# Editing a minibinder against an Alcaligenes phage tail assembly protein

The starting design was a 74-residue helical minibinder that lay with its second and third helices against a phage tail assembly protein from Alcaligenes.

Target sequence: MKDETIQKQTPVTTQPGQVELDTPIKRGADVITHVQLRKPKSGELRGLNLANLANLDVSSLIKLIPRISQPALVEQEVANLDPADLTALGVEVATFLAPKKLQQDFQ

Starting design: SEEELEELAEEQFEIMLEYFKEQGMSERKLRRFESIKKRIKRYRERGEISSKTFIQLVFQLIRIFAIIWKRENQ

On helix 2, the binder's R28, R32 and R39 formed salt bridges with target D22, D85 and E92, while F33, I36, I40 and Y43 lined the target helix spanning A84 to T95. Helix 3 touched that same helix and reached across to target N55 and L56. All structures and binding effects here were computed, not measured, and may be mistaken. Each candidate was built on the best design so far, called the template.

Candidate 1 was T53F+Q56H, on helix 3. T53 had only grazed target A98, and Q56 had hydrogen-bonded to target N55. Its predicted binding was far better, and it became the template. F53 nestled against target A54, A94, A98 and Q103, while H56 kept the N55 bond and added one to the A54 backbone. Small alanines plausibly left room for a broad hydrophobic ring, though either edit could have contributed.

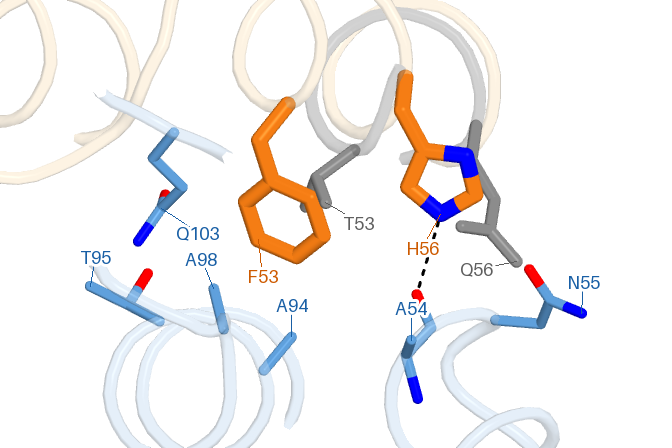
T53F+Q56H beside target A54, N55, A94 and A98, with old side chains gray, new ones orange and target residues blue. The close-ups each come from a single predicted structure, whose polar contacts are dashed; the text follows the consensus of the predictions, so the two can differ.

Candidate 2, R28K+R32K, replaced the helix 2 arginines paired with target D22 and D85. It was predicted to lose affinity. K28 gave up its salt bridge, although K32 reached both acids. Charge was preserved, so arginine's broader hydrogen-bonding group may have mattered.

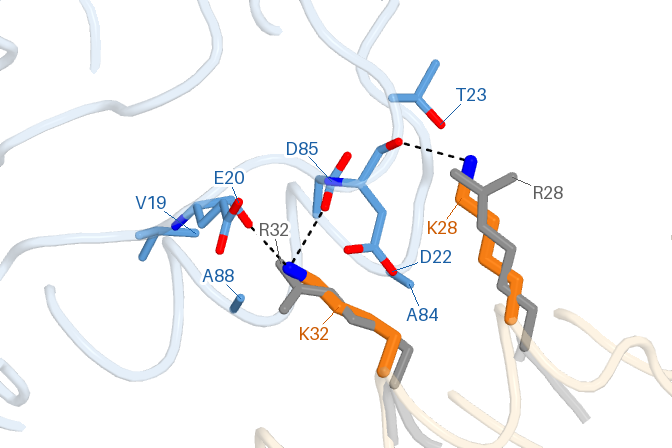
R28K+R32K near target E20, D22 and D85.

Candidate 3 was I36F+H56E. I36 had rested on target T87 and A88, and H56 had bonded to target A54 and N55. The result was modelled as a far looser binder, with no reliable placement on the target. The ring may have crowded a snug site, or glutamate may have failed to replace histidine as a hydrogen-bond donor.

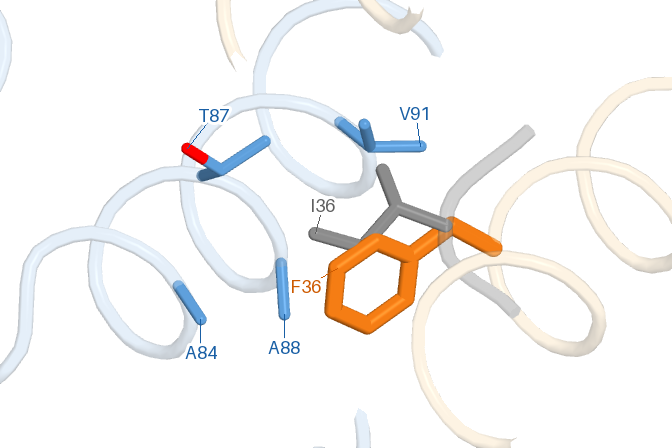
I36F beside target T87, A88 and V91.

Candidate 4, K52N+F53H, changed a helix 3 lysine with no lasting contact and the ring covering the target's alanine patch. The predicted outcome was a large loss of binding. N52 also found no partner, and H53 retained only target A98. Histidine was probably too small and polar for this surface.

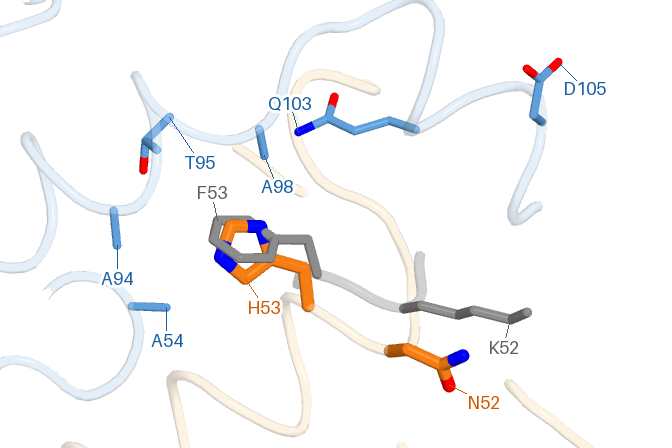
K52N+F53H near target A54, A94, A98 and Q103.

Candidate 5, F33I+F53L, removed two rings, one on target A84 and one on the alanine patch. Its computed binding was far worse than the template's. I33 lost steady contact and L53 merely brushed target A94 and A98, while binder F65 took over from R32 against target A84. Hydrophobicity without the rings' reach apparently fell short.

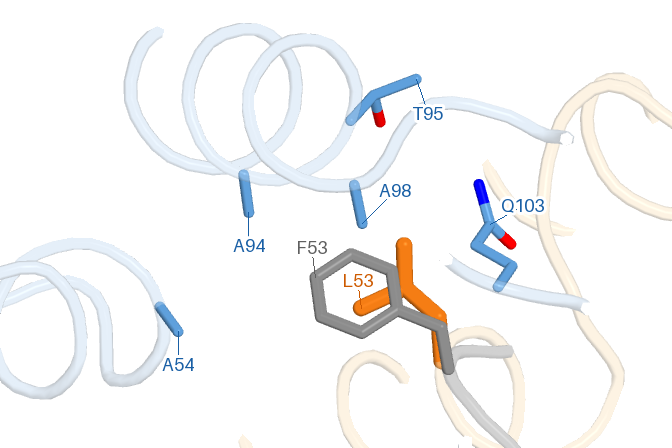
F53L beside target A54, A94 and A98.

Candidate 6 was I36V+I68Y. I36 had touched target T87 and A88, and I68, late in helix 3, had touched target P83. The variant was expected to lose much affinity. V36 kept only A88, while Y68 stayed on P83. Shortening position 36 may have left a gap, although the bulky tyrosine could share the blame.

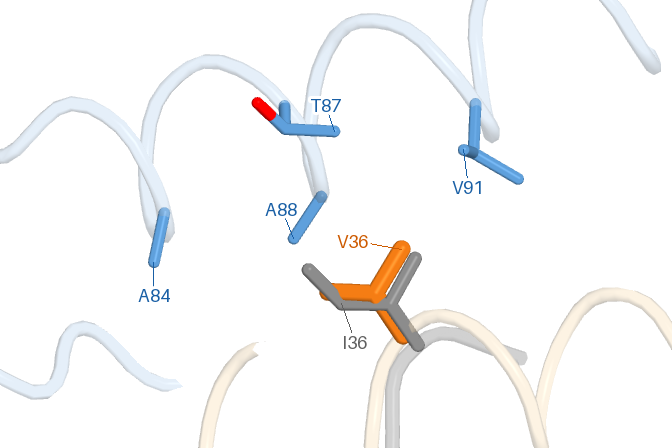
I36V beside target T87 and A88.

Candidate 7, R28H+Y43L, altered helix 2, where R28 had paired with target D22 and Y43 had lain against target E92 and T95, hydrogen-bonding to E92. This was a far looser binder in the prediction. H28 still hydrogen-bonded to D22, but L43 kept only T95. Binder R39 also lost its bonds to the target's Q15 and Q18 backbone and its packing against E92, suggesting that tyrosine had organized a polar network.

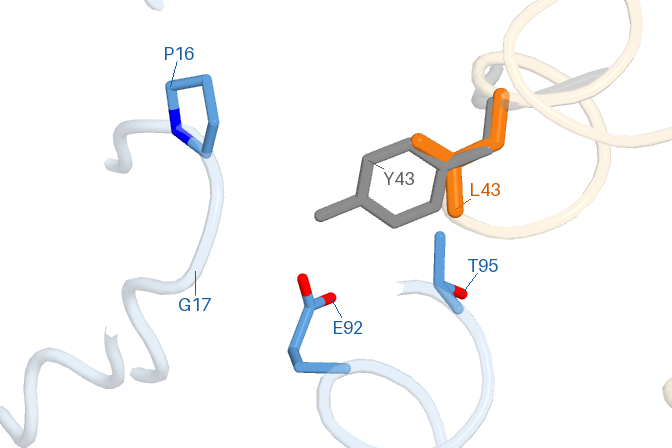
Y43L near target E92 and T95.

Candidate 8, Y43I+I64Y, changed the same tyrosine and a helix 3 residue resting on target L56 and T87. The computed outcome was a steep loss of binding. Y64 added target V58 and a bond to the L56 backbone, but I43 lost target E92, and binder R39 no longer packed there. Damage around E92 may have outweighed the new contacts.

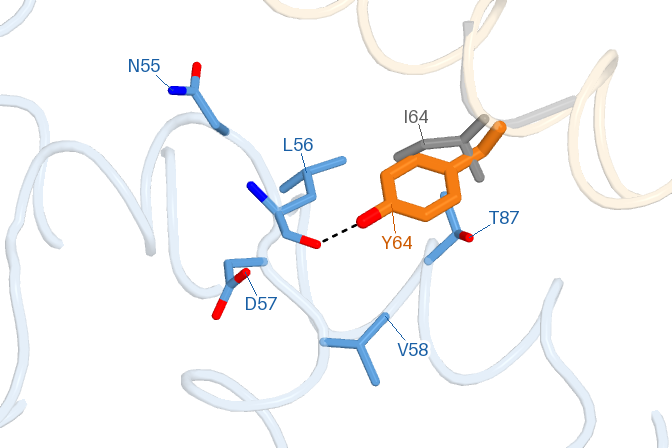
I64Y beside target L56, V58 and T87.

Candidate 9 was L57M+L61I, on helix 3. In the template, L57 had skimmed target A54, A94 and T95, and L61 had skimmed target T87. Predicted binding was judged far worse. M57 pressed against target L56, V91 and A94, and I61 grazed V91. These fuller contacts did not explain the loss.

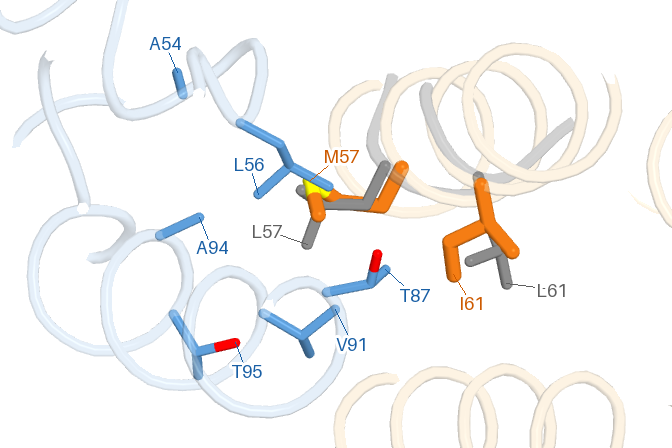
L57M+L61I near target L56, T87, V91 and A94.

Candidate 10, S50T+F53N, edited a loop serine whose backbone had bonded to target Q103, plus the ring on the alanine patch. Affinity was predicted to fall sharply. T50 only brushed target P99, and N53 only brushed target A98 and P99. Small, polar asparagine probably left the patch uncovered.

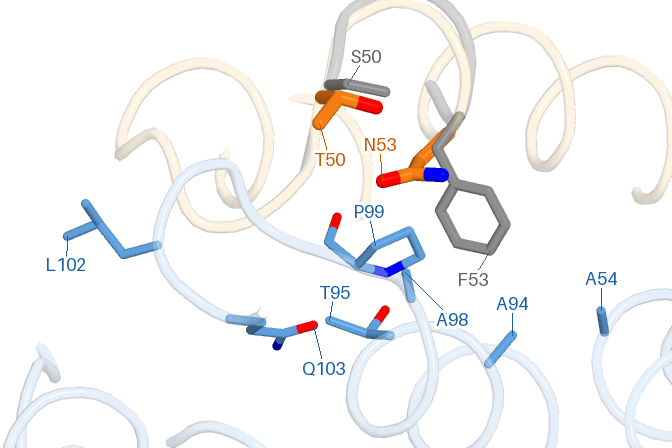
S50T+F53N near target A94, A98, P99 and Q103.

Candidate 11, F20Y+K29Y, changed residues on helices 1 and 2 that had made no steady target contact. It was modelled as a tighter binder and became the new template. Y29 hydrogen-bonded to target D82 and leaned on target A84. Binder R32 gained a salt bridge to target D22 as R28 eased away, and binder F33 reached target T87. Since Y20 stayed out of contact, Y29 was the likelier contributor, though it was never tried alone.

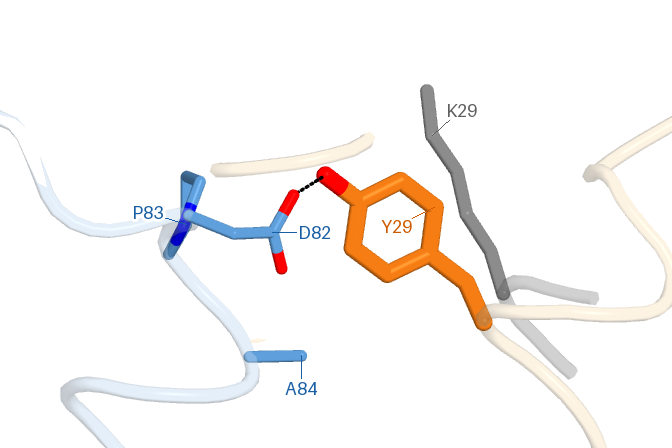
K29Y beside target D82, P83 and A84.

Candidate 12 was I49H+S51N. The loop residue I49 had sat on target T95, while S51 had no lasting partner. The predicted outcome was a large loss of binding, and no dependable complex emerged. Losing a hydrophobic contact or disturbing the start of helix 3 could have been responsible.

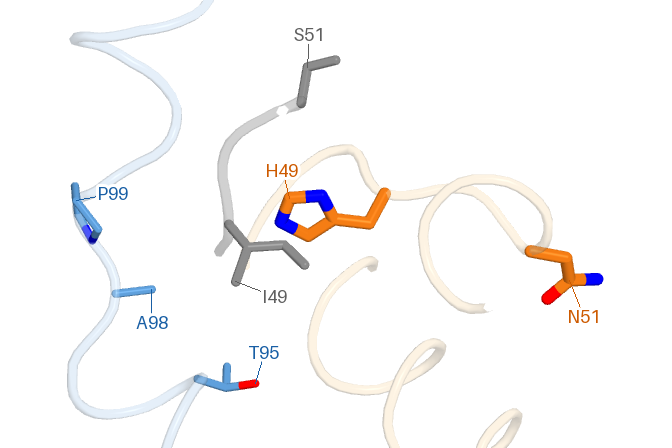
I49H+S51N laid onto the template's pose, near target T95, A98 and P99.

Candidate 13, F33R+I40G, replaced helix 2 residues that had covered target A84 and T87 (F33) and V91 (I40). Its computed binding was far worse, and its position on the target was uncertain. Putting a charge into a largely nonpolar face was probably costly, as was glycine, which removes packing and weakens helices.

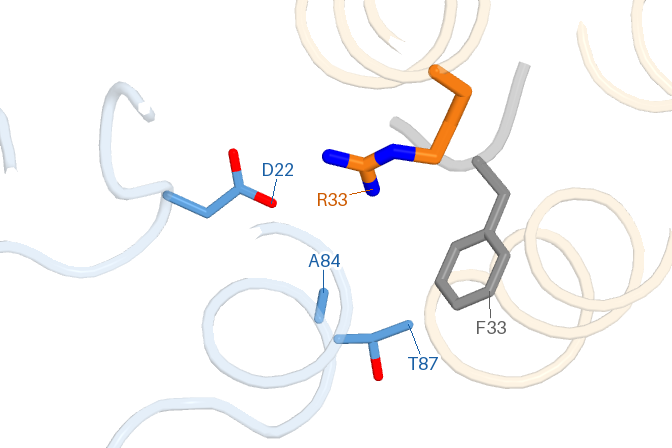
F33R near target D22, A84 and T87.

Candidate 14 was R32K+Q60K. R32 had bridged target D22 and D85, and Q60 on helix 3 had touched target N55. The variant was expected to lose affinity. K32 kept both salt bridges, and K60 bonded to the N55 backbone while binder R63 lost its own bond there. So even an exchange left the loss unexplained.

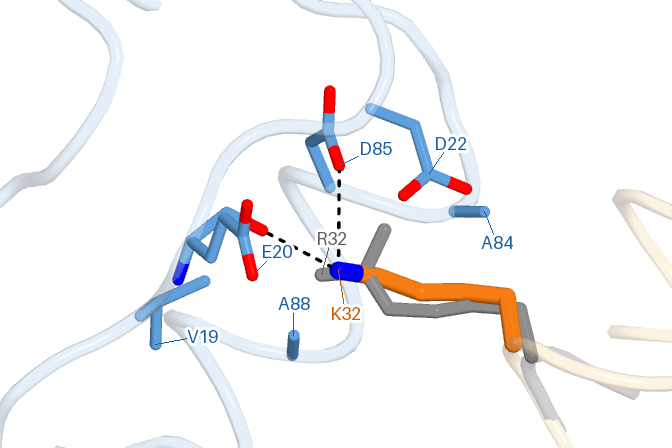
R32K beside target E20, D22 and D85.

Candidate 15, E10L+Y43V, changed a helix 1 residue outside the interface and the tyrosine bonded to target E92. It came out as a looser predicted binder. L10 made no steady contact and V43 kept only target T95. Binder R39 lost its bond to target Q18, and binder I49 slipped off T95. Again, a shorter nonpolar residue seemed unable to support tyrosine's neighbors.

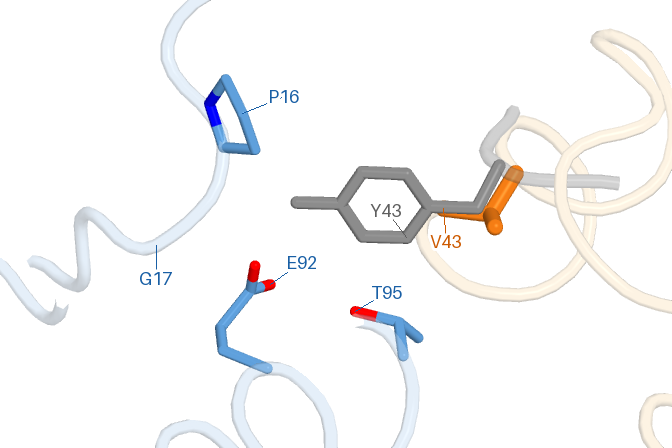
Y43V near target E92 and T95.

Candidate 16 was E48R+Q60N. The loop residue E48 had grazed target P99 and K100, and Q60 had rested on target N55. The prediction was no real change in binding. The backbone of R48 bonded to target Q103, and N60 stayed on N55, suggesting that a shorter amide sufficed.

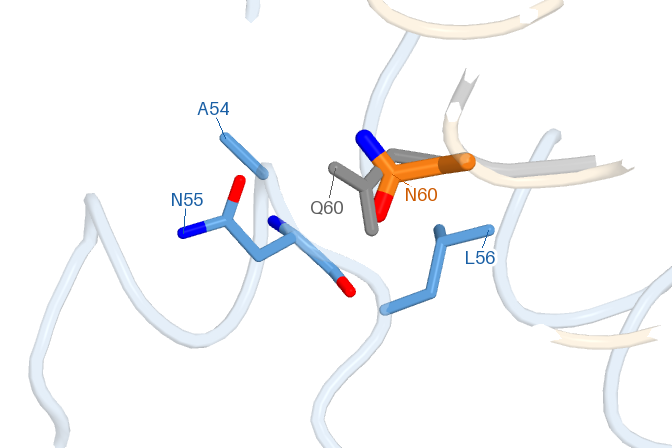
Q60N beside target A54, N55 and L56.

Candidate 17, R32K+L57H, changed the arginine between target D22 and D85 and the leucine lightly touching target A54, A94 and T95. Against the template, its modelled binding was far worse. K32 preserved its contacts. H57 met target L56 and A94 and bonded to the A54 backbone, but binder H56 lost its bond there, and binder F53 shifted from A54 to T95, which I49 vacated. Histidine may have disrupted a well-fitted cluster.

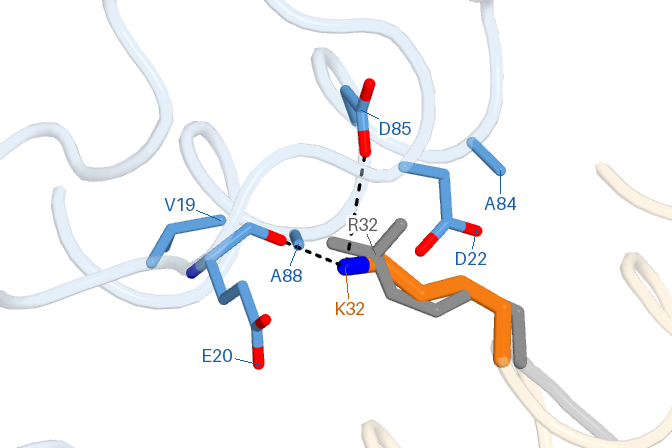
R32K near target D22, A84 and D85.

Candidate 18 was R28H+F53Y. R28 by then only grazed target D22, while F53 covered target A54, A94 and A98. The variant was predicted to roughly keep the template's affinity and was not carried forward. Y53 held the patch, adding target P99 and a bond to the A94 backbone. H28 touched D22 and bonded to target D82, while binder Y29 lost its D82 bond. Retaining the six-membered ring probably preserved the fit.

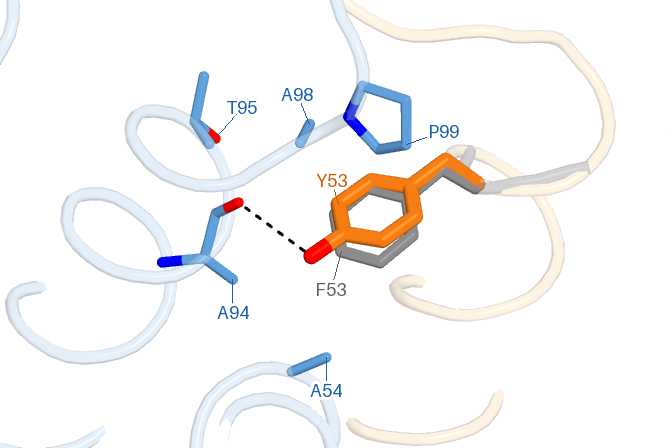
F53Y beside target A54, A94, A98 and P99.

The best design overall was candidate 11, carrying F20Y+K29Y+T53F+Q56H. It was predicted to bind far better than the start, with a confidently modelled interface.

Final design: SEEELEELAEEQFEIMLEYYKEQGMSERYLRRFESIKKRIKRYRERGEISSKFFIHLVFQLIRIFAIIWKRENQ

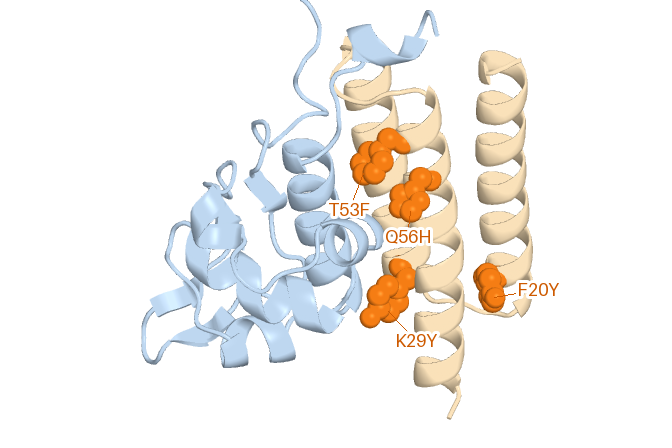
The whole final complex, with the target pale blue, the binder pale orange and side chains that differ from the start as orange spheres.

Against this target, the predictions favored phenylalanine or tyrosine at binder position 53, covering target A54, A94 and A98, with a hydrogen-bonding H56 alongside. They also favored keeping the binder's hydrophobic F33, I36, I40 and I49 along the target helix. Polar contacts flanked that strip: binder Y29 and R32 met target D82, D22 and D85 at one end, and binder R39 and Y43 met target E92 at the other.

Because edits came in pairs, lessons about single positions remained inferences. Histidine at binder position 28, arginine at 48 and asparagine at 60 appeared tolerated. The predictions disfavored candidates with smaller residues at 53, aliphatic ones at 43, a size change at 36, lysine at 32, replacements for L57, or charge and glycine in the hydrophobic strip. Extra contacts offered little predicted benefit when they displaced those a neighbor already made.